# Antibody Fv variants against a Bacillota protein

The target is the large polyvalent protein-associated domain-containing protein from Bacillota, or possibly one domain of it.

Target (residues cited without a prefix): MMTFEKVLEVFNDYLNKDSVLEVVNTKRGYTVMIWDEKDEQWFGVEHCKAPELLRDALLDGYRDFLEQQLTHNRRSLTETEILDIQNRCEQLYDLCGE

Starting Fv (heavy chain H: and light chain L:, each numbered sequentially): VH: EVQLVQSGAEVKKPGASVKVSCKASGYGFNEAGFHWVRQAPGQGLEWIGGIYLRYGNTYYRRKFQGRVTMTADTSTSTVYMELSSLRSEDTAVYYCARDTYFTFRGPVRLHYWGQGTLVTVSS VL: DVQVTQSPSSLSASVGDRVTITCRSSQSSRRYRGRSGISWYLHKPGKAPQLLIYDGSIRYSGVPDRFSGSGSGTDFTLTISSLQPEDFATYYCLQAEPPLLTFGQGTKVEIK

The predicted pose of the binder on its target:
Amino acid sequence: MMTFEKVLEVFNDYLNKDSVLEVVNTKRGYTVMIWDEKDEQWFGVEHCKAPELLRDALLDGYRDFLEQQLTHNRRSLTETEILDIQNRCEQLYDLCGE
Amino acid sequence: EVQLVQSGAEVKKPGASVKVSCKASGYGFNEAGFHWVRQAPGQGLEWIGGIYLRYGNTYYRRKFQGRVTMTADTSTSTVYMELSSLRSEDTAVYYCARDTYFTFRGPVRLHYWGQGTLVTVSS
Amino acid sequence: DVQVTQSPSSLSASVGDRVTITCRSSQSSRRYRGRSGISWYLHKPGKAPQLLIYDGSIRYSGVPDRFSGSGSGTDFTLTISSLQPEDFATYYCLQAEPPLLTFGQGTKVEIK
Repeated sequence: MMTFEKVLEVFNDYLNKDSVLEVVNTKRGYTVMIWDEKDEQWFGVEHCKAPELLRDALLDGYRDFLEQQLTHNRRSLTETEILDIQNRCEQLYDLCGE
Repeated sequence: EVQLVQSGAEVKKPGASVKVSCKASGYGFNEAGFHWVRQAPGQGLEWIGGIYLRYGNTYYRRKFQGRVTMTADTSTSTVYMELSSLRSEDTAVYYCARDTYFTFRGPVRLHYWGQGTLVTVSS
Repeated sequence: DVQVTQSPSSLSASVGDRVTITCRSSQSSRRYRGRSGISWYLHKPGKAPQLLIYDGSIRYSGVPDRFSGSGSGTDFTLTISSLQPEDFATYYCLQAEPPLLTFGQGTKVEIK
């Protein structure tokens, strides 16, 4: 059975590296939000009331983070890079369990 | 590489329904968002809606809400769009398209496109 | 709903011309790690649309470097620095404000 604690453990390394994505425990559930550095405001707020929702929100952020790290917003991903991102995301998905 | 192959042309009468298929090959079927876009004669591209497979969510342009249903069959790597209560103004080429990866927290782009399916609605 | 307006609706040009197409939206495009949710497509009769530029300014793989995208906020531009014979087509911008996507009305580029 998937727990919030398991999801956070699986994504811990990513969460430590991504300077703009935050996860906060609130009365509305674990809440995911993204900082827009230029406008200095939060966006993409999602209240994750189930561990599966938190997993999916973090995979969502992780894909985009990996693309940005590889391309630096300057080029397209290569097919090898696309497959690598897919494999990395599947690994984290599987580690979260059921 | 990703390829999208759509079902063949359809001729329908007003009031009928049409179901167009889009069979995907290549990587990342479950990771993708699939979108349906149409072009009526003499008109521009019009986004109809999308289905995000990993999350199971569907979203439709308001004007199609209540007439369109998008579904997927992961066992055959196929997505479907069904449009009901057809009118003559629904005559168009219907395209499926997909991104490389689905993300709500990153930009959405339509990297790969099917060949198009002509749907003709006439009495 | 977001409204997206392209300008001009059509233009006539010669091979070698510099062509500029603008895309203005009713809502500021959200940034994603410094990238905008704007993409540009080329469409020829009888063919599927082709992605040219995504995330505001990134050329898709295989797209010639005469195509460039720029802009921010509500205003974005596609530039073709030296028009080639294969570039006569209709061009569309797409603003992605997930979960919804909105195309501009298109810009037809015709031979003079």

All structures and binding changes described here are predicted, not measured.

## Round 1: L:I58S

L:Ile58, in CDR-L2, rests against the target loop residues Asn73 and Arg75. Binding-wise, the serine variant is predicted to be impaired, so the starting design remains the template. L:Ser58 only grazes Asn73, which suggests that it is too small to cover the loop as isoleucine does.

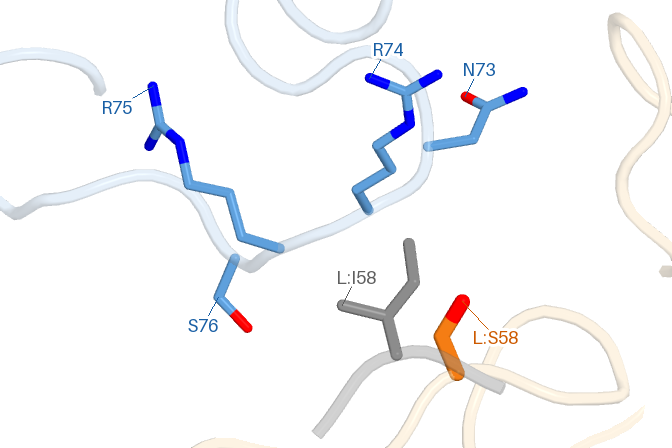
L:I58S, with the old side chain gray, the new one orange, and target Asn73, Arg74, Arg75 and Ser76 blue. In every panel, a dashed line is a polar contact in that particular model; some don't hold up in repeat predictions, and the text doesn't count them.

## Round 2: H:R105F

H:Arg105, in CDR-H3, forms salt bridges with Glu46 and Asp60 and lies against Ile34. The modelled H:R105F complex is tighter, and the variant becomes the template. H:Phe105 settles among Val32, Ile34, Gly44, Glu46, Ala57 and Asp60. This site has a nonpolar lining beside its acids, and burying a ring there probably outweighs the lost salt bridges.

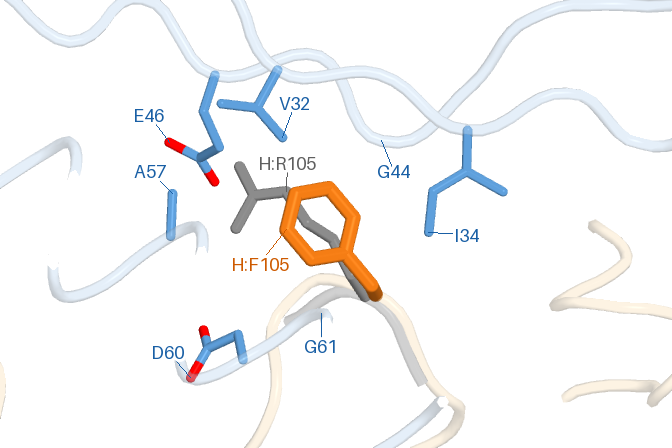
H:R105F among target Val32, Ile34, Glu46, Ala57 and Asp60.

## Round 3: L:R30N

L:Arg30, in CDR-L1, leans on Phe43. Our calculations indicate that asparagine here strongly disfavors complex formation, and the change is dropped. L:Asn30 scarcely reaches Phe43, and elsewhere the salt bridge from H:Glu31 to Arg63 disappears. The local loss alone does not readily explain so large a penalty.

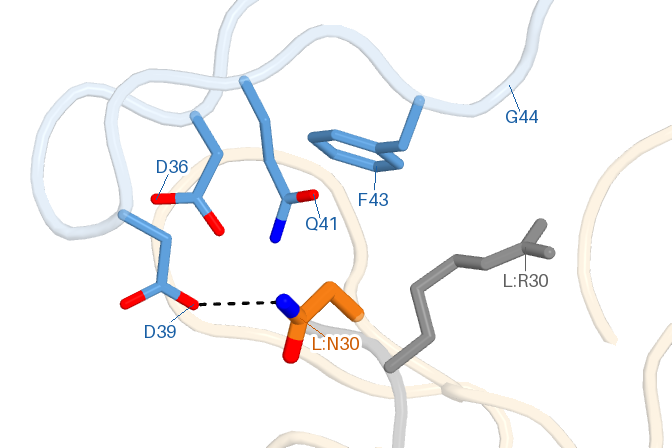
L:R30N near target Asp36, Asp39, Gln41 and Phe43.

## Round 4: H:F105R and L:R31Y

H:Phe105 reverts to arginine in the Val32 and Ile34 pocket, while tyrosine replaces L:Arg31, a CDR-L1 residue that touches Lys38 and pairs with Asp39. Predicted binding is severely impaired, and the template stands. The pose shifts: H:Arg105 pairs with Glu46 and touches Ala57, and L:Tyr31 merely brushes Phe43. Losing the buried ring plausibly contributes, although the two effects cannot be separated.

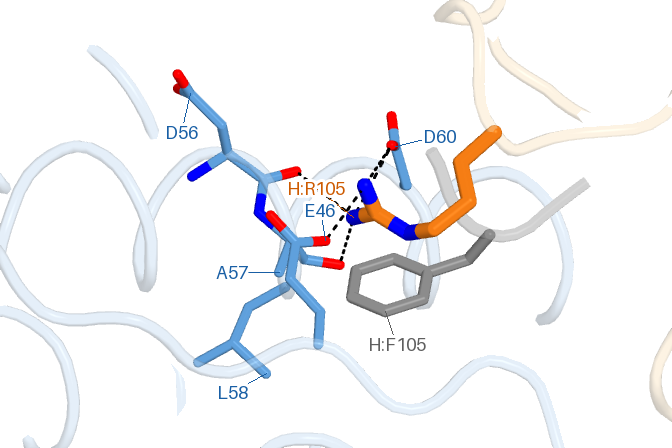
H:F105R near target Glu46, Ala57 and Asp60, with the old binder superposed on the new pose.

## Round 5: H:F104Q

H:Phe104, in CDR-H3, lies against Glu46, and its backbone hydrogen-bonds to Asp60. The glutamine variant is expected to bind more tightly than the template and replaces it. H:Gln104 keeps these contacts and adds packing and a side-chain hydrogen bond with Asp60. An amide appears to suit the pocket's acidic edge better than a phenyl ring.

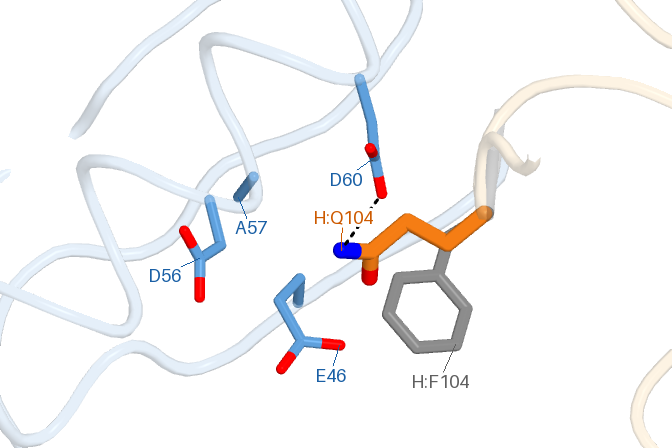
H:F104Q beside target Glu46, Asp56, Ala57 and Asp60.

## Round 6: H:T103S and H:G106S

In CDR-H3, H:Thr103 touches Asp60 and hydrogen-bonds to its backbone, while H:Gly106 has only marginal contact with Asp64. The calculations indicate that the paired serines favor complex formation, and both are carried forward. Each hydrogen-bonds to Asp64, which gives up its salt bridges with L:Arg33 and L:Arg35. Small hydroxyl donors seem to fit this carboxylate well, but neither can be credited alone.

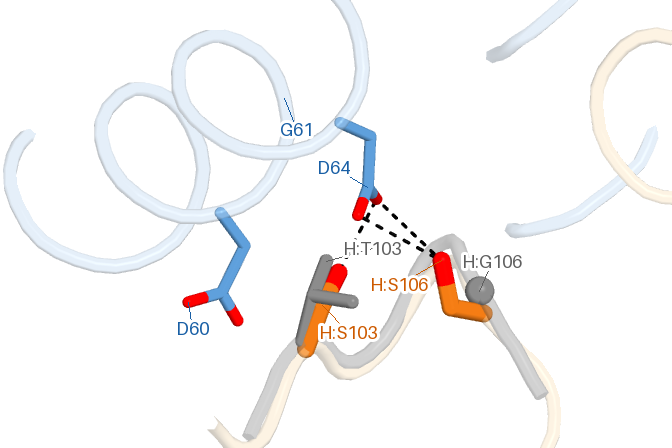
H:T103S and H:G106S beside target Asp60, Gly61 and Asp64.

## Round 7: L:R33N

L:Arg33, in CDR-L1, forms a salt bridge with Asp18, runs along Asp64, Phe65 and Gln68, and hydrogen-bonds to the Gly61 backbone. Binding-wise, the asparagine variant is predicted to be greatly impaired, and it is discarded. It cannot be placed reliably on the target, so its contacts are unknown. Asparagine presumably lacks the reach and charge to engage Asp18.

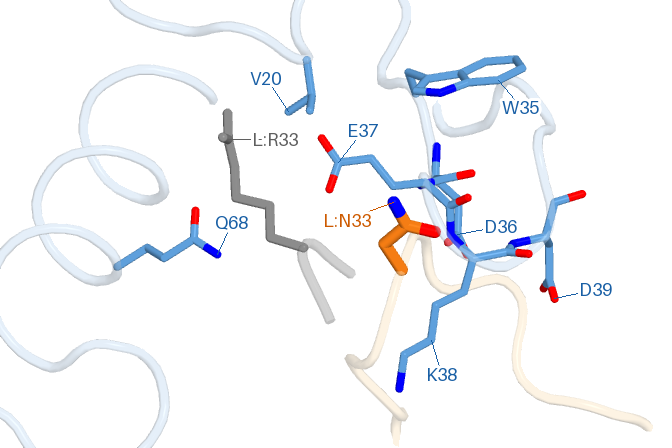
L:R33N superposed on the earlier design's pose, near target Val20, Trp35, Glu37 and Gln68.

## Round 8: H:E31Q

H:Glu31, in CDR-H1, forms a salt bridge with Arg63. The modelled H:E31Q complex is less tight than that of the template, which is retained. H:Gln31 makes only glancing contact with Arg63, Gln86 and Glu90. Because the two side chains are similar in size, the missing charge is the likely cause.

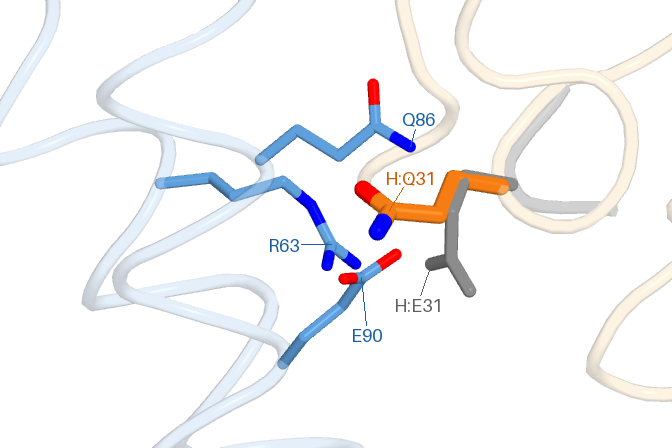
H:E31Q near target Arg63, Gln86 and Glu90.

## Round 9: H:R54Q and L:G34T

H:Arg54, in CDR-H2, pairs with Asp56 and Asp60 but sits near the like-charged Arg63, and L:Gly34, in CDR-L1, skims Asn73. Our calculations indicate that these changes strongly disfavor the complex, and neither is kept. H:Gln54 trades its salt bridges for a hydrogen bond to Arg63, L:Thr34 still only skims Asn73, and H:Ser103 loses its bond to Asp64. Lost charge pairing may be responsible, as may a stiffer CDR-L1 without its glycine.

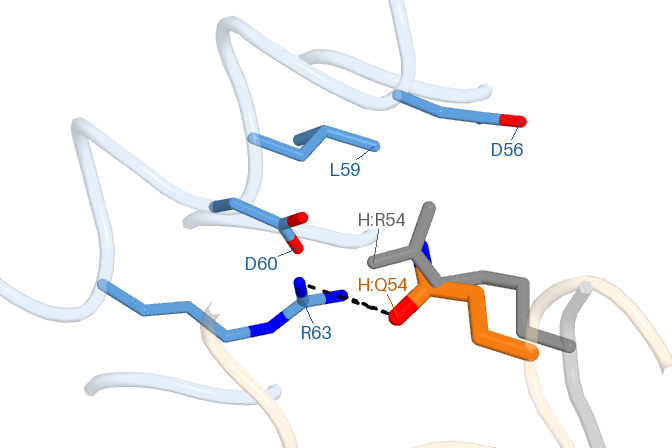
H:R54Q near target Asp56, Leu59, Asp60 and Arg63.

## Round 10: H:F102Y and L:P98I

H:Phe102, in CDR-H3, hydrogen-bonds through its backbone to Arg63, whereas L:Pro98, in CDR-L3, has no persistent target contact. Predicted binding is improved, and both changes enter the template. The contacts at both positions stay the same, but H:Tyr101 gains a hydrogen bond to the Arg63 backbone and L:Arg33 now touches Val20. The benefit may come indirectly from loop positioning, through either change.

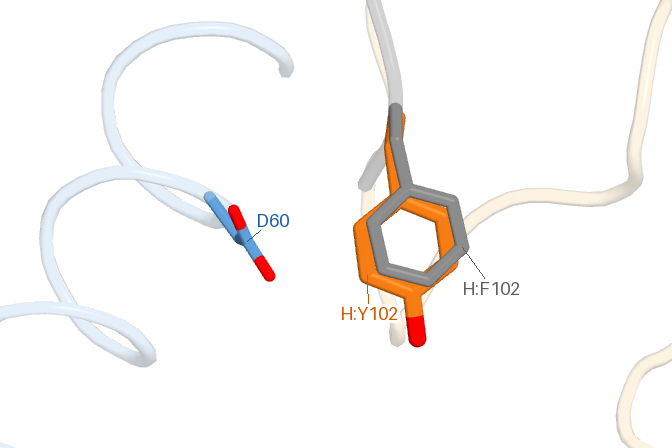
H:F102Y near target Asp60.

## Round 11: L:S29V and L:R30P

In CDR-L1, L:Ser29 grazes Lys38, and L:Arg30 now lies across Ile34, Asp36 and Phe43. The variant is expected to bind about as tightly as the template, which stays in place. Neither new residue contacts the target consistently. The packing by L:Arg30 thus looks dispensable in this background, and the contacts do not explain why asparagine fares so differently in round 3.

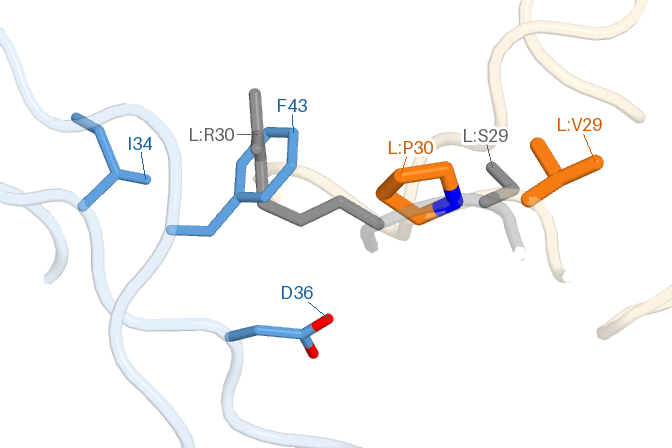
L:S29V and L:R30P with target Ile34, Asp36 and Phe43.

## Round 12: L:S29G

Glycine replaces L:Ser29, which sits at the fringe of the interface by Lys38. The calculations indicate that the change is roughly neutral toward complex formation, and it is not adopted. L:Gly29 remains in faint contact with Lys38, which the neighboring L:Ser28 now rests against. The side chain at this position appears to contribute little.

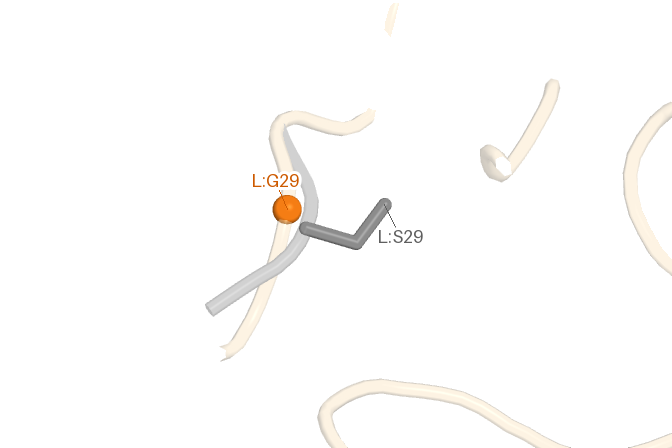
L:S29G, with no target residue near enough to show.

## Round 13: H:Y101L

H:Tyr101, in CDR-H3, lies against Arg63 and hydrogen-bonds to its backbone and to Glu67. Binding-wise, the leucine variant is predicted to be severely impaired, and the template stands. H:Leu101 touches Arg63, Ile82, Ile85 and Gln86 but makes no hydrogen bonds to them. Added nonpolar contact apparently cannot replace tyrosine's polar anchoring.

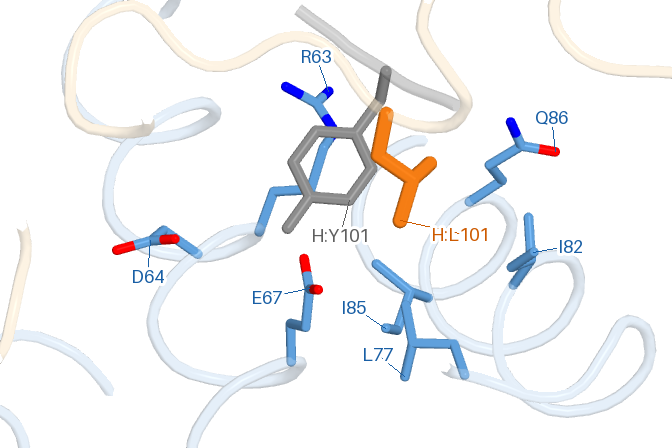
H:Y101L among target Arg63, Glu67, Ile82, Ile85 and Gln86.

## Round 14: H:S103K

H:Ser103 sits against Asp60 and hydrogen-bonds to Asp64. The modelled H:S103K complex is far less tight than that of the template, so the change is dropped. Despite the nearby acids, H:Lys103 forms no salt bridge and hardly meets Asp60, while H:Tyr101 and H:Gln104 lose hydrogen bonds. Lysine is probably too long for a site that accommodates serine or threonine.

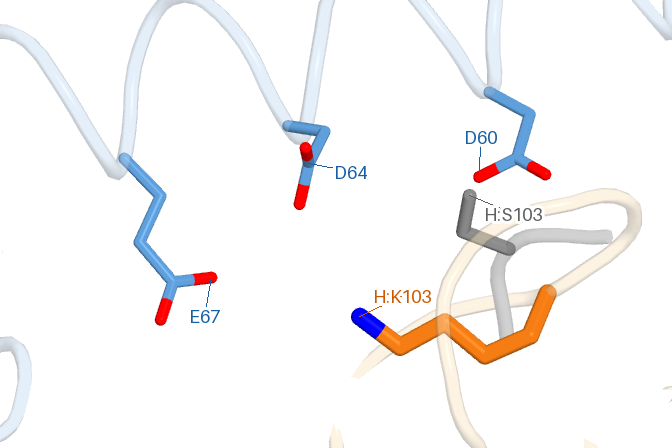
H:S103K near target Asp60, Asp64 and Glu67.

## Round 15: H:R54Y and L:R33L

H:Arg54 now rests on Asp56 and Leu59, while L:Arg33 pairs with Asp18 and contacts Val20, Asp64, Phe65 and Gln68. Our calculations indicate that replacing both strongly disfavors the complex, and the template is retained. No dependable binding pose emerges. The result is consistent with the need for L:Arg33 suggested by round 7, although H:R54Y may also contribute.

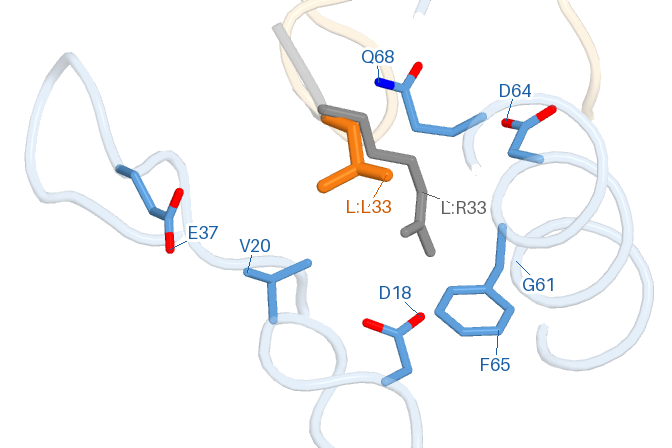
L:R33L with target Asp18, Val20, Asp64, Phe65 and Gln68.

## Round 16: H:Y55N and H:Y102D

H:Tyr55, in CDR-H2, makes packing contacts and hydrogen bonds with Asp56 and Asp60, and the H:Tyr102 backbone bonds to Arg63. Predicted binding is greatly impaired, and neither change is kept. H:Asn55 only brushes Glu46, H:Asp102 scarcely meets Asp60, and H:Tyr27 leaves Glu79 and Ile82. Removing the rings and placing an acid near Asp60 are both plausible causes.

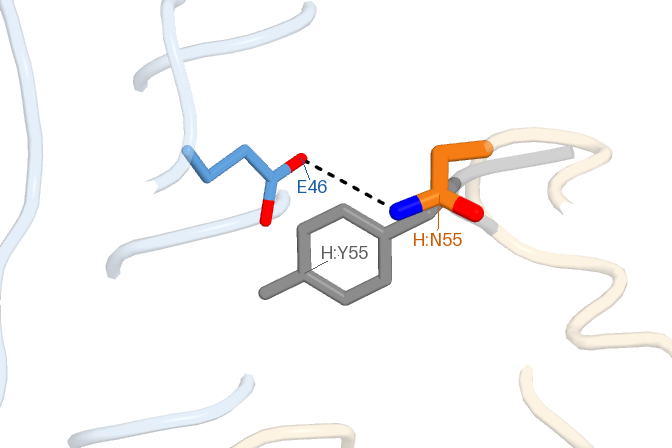
H:Y55N near target Glu46, with the old binder superposed on the new pose.

## Round 17: H:F105Y and L:R35N

H:Phe105 fills the pocket lined by Leu21, Val32, Ile34, Val45 and Ala57, and L:Arg35, in CDR-L1, leans on Asn73. The variant is expected to bind far less tightly than the template and is discarded. H:Tyr105 keeps only Ile34 from that lining and lies by Asp60, Gly61 and Asp64, while L:Asn35 disengages. The nonpolar pocket may exclude the hydroxyl, but that effect is not isolated.

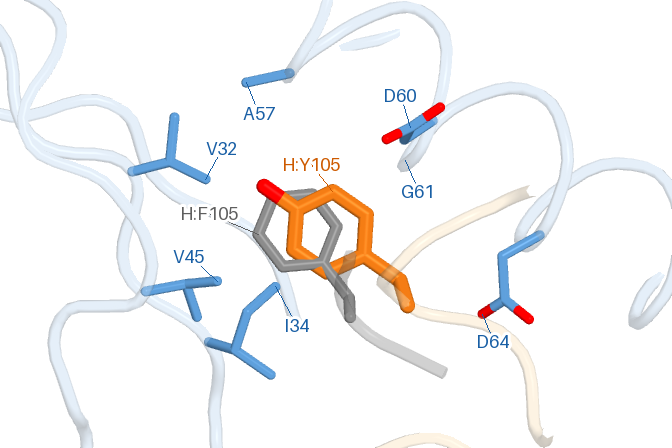
H:F105Y with target Val32, Ile34, Val45, Ala57, Asp60 and Asp64.

## Round 18: H:G28P

H:Gly28, in CDR-H1, lightly touches Gln86. The calculations indicate that proline here is about neutral toward complex formation, and the template is unchanged. H:Pro28 rests against Gln86, while H:Glu1 and H:Tyr101 lose hydrogen bonds to Glu79 and Arg63, respectively. The gain and losses may cancel.

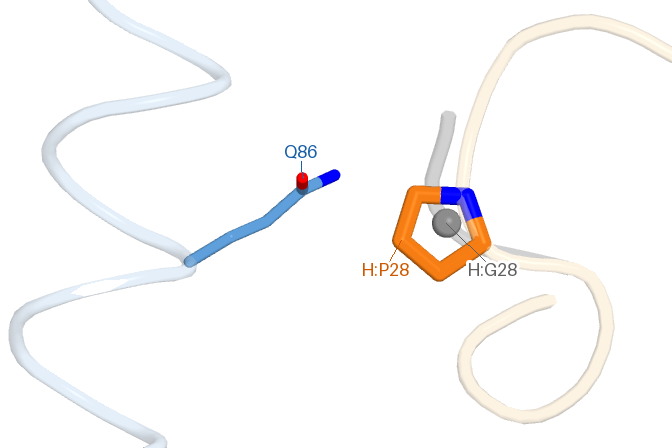
H:G28P beside target Gln86.

## The resulting design

The best design is the round 10 variant, which carries H:F102Y, H:T103S, H:F104Q, H:R105F, H:G106S and L:P98I. Its predicted binding is far better than that of the starting Fv, and its interface is modelled with confidence.

Final Fv: VH: EVQLVQSGAEVKKPGASVKVSCKASGYGFNEAGFHWVRQAPGQGLEWIGGIYLRYGNTYYRRKFQGRVTMTADTSTSTVYMELSSLRSEDTAVYYCARDTYYSQFSPVRLHYWGQGTLVTVSS VL: DVQVTQSPSSLSASVGDRVTITCRSSQSSRRYRGRSGISWYLHKPGKAPQLLIYDGSIRYSGVPDRFSGSGSGTDFTLTISSLQPEDFATYYCLQAEIPLLTFGQGTKVEIK

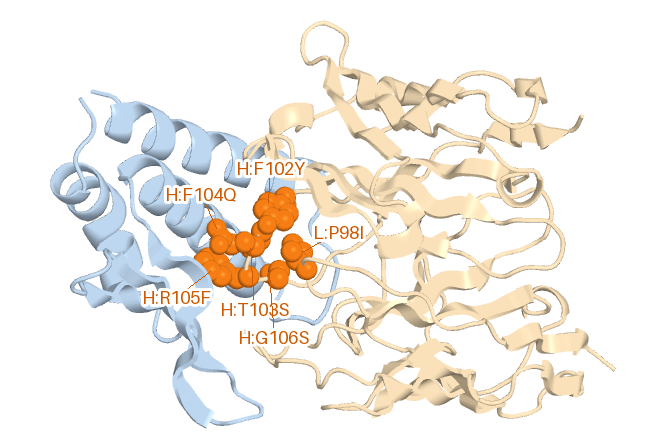
The final complex, with the target pale blue, the binder pale orange, and side chains that differ from the start as orange spheres.

## What the target wants from a binder

The predictions favor a CDR-H3 that combines a nonpolar anchor with uncharged hydrogen-bond donors. H:Phe105 occupies the pocket around Val32, Ile34 and Ala57. Beside it, H:Gln104 engages Asp60, the small H:Ser103 and H:Ser106 engage Asp64, and H:Tyr101 bonds to Arg63 and Glu67.

Charge is favored where it has a well-placed partner: a long, basic side chain at L:33 for Asp18, and an acid at H:31 for Arg63. Isoleucine is preferred to serine at L:58, next to Asn73. H:Arg54 and H:Tyr55 also seem worth keeping, although that evidence comes only from paired changes. H:28 and L:29 tolerate the substitutions tried, and L:30 accepts proline alongside L:S29V but not asparagine in an earlier template.

The predictions argue against charged or polar groups at H:105, lysine at H:103, leucine at H:101, and short, neutral residues at L:33. Although this surface is acidic, they favor matching each site's size and polarity over simply adding positive charge.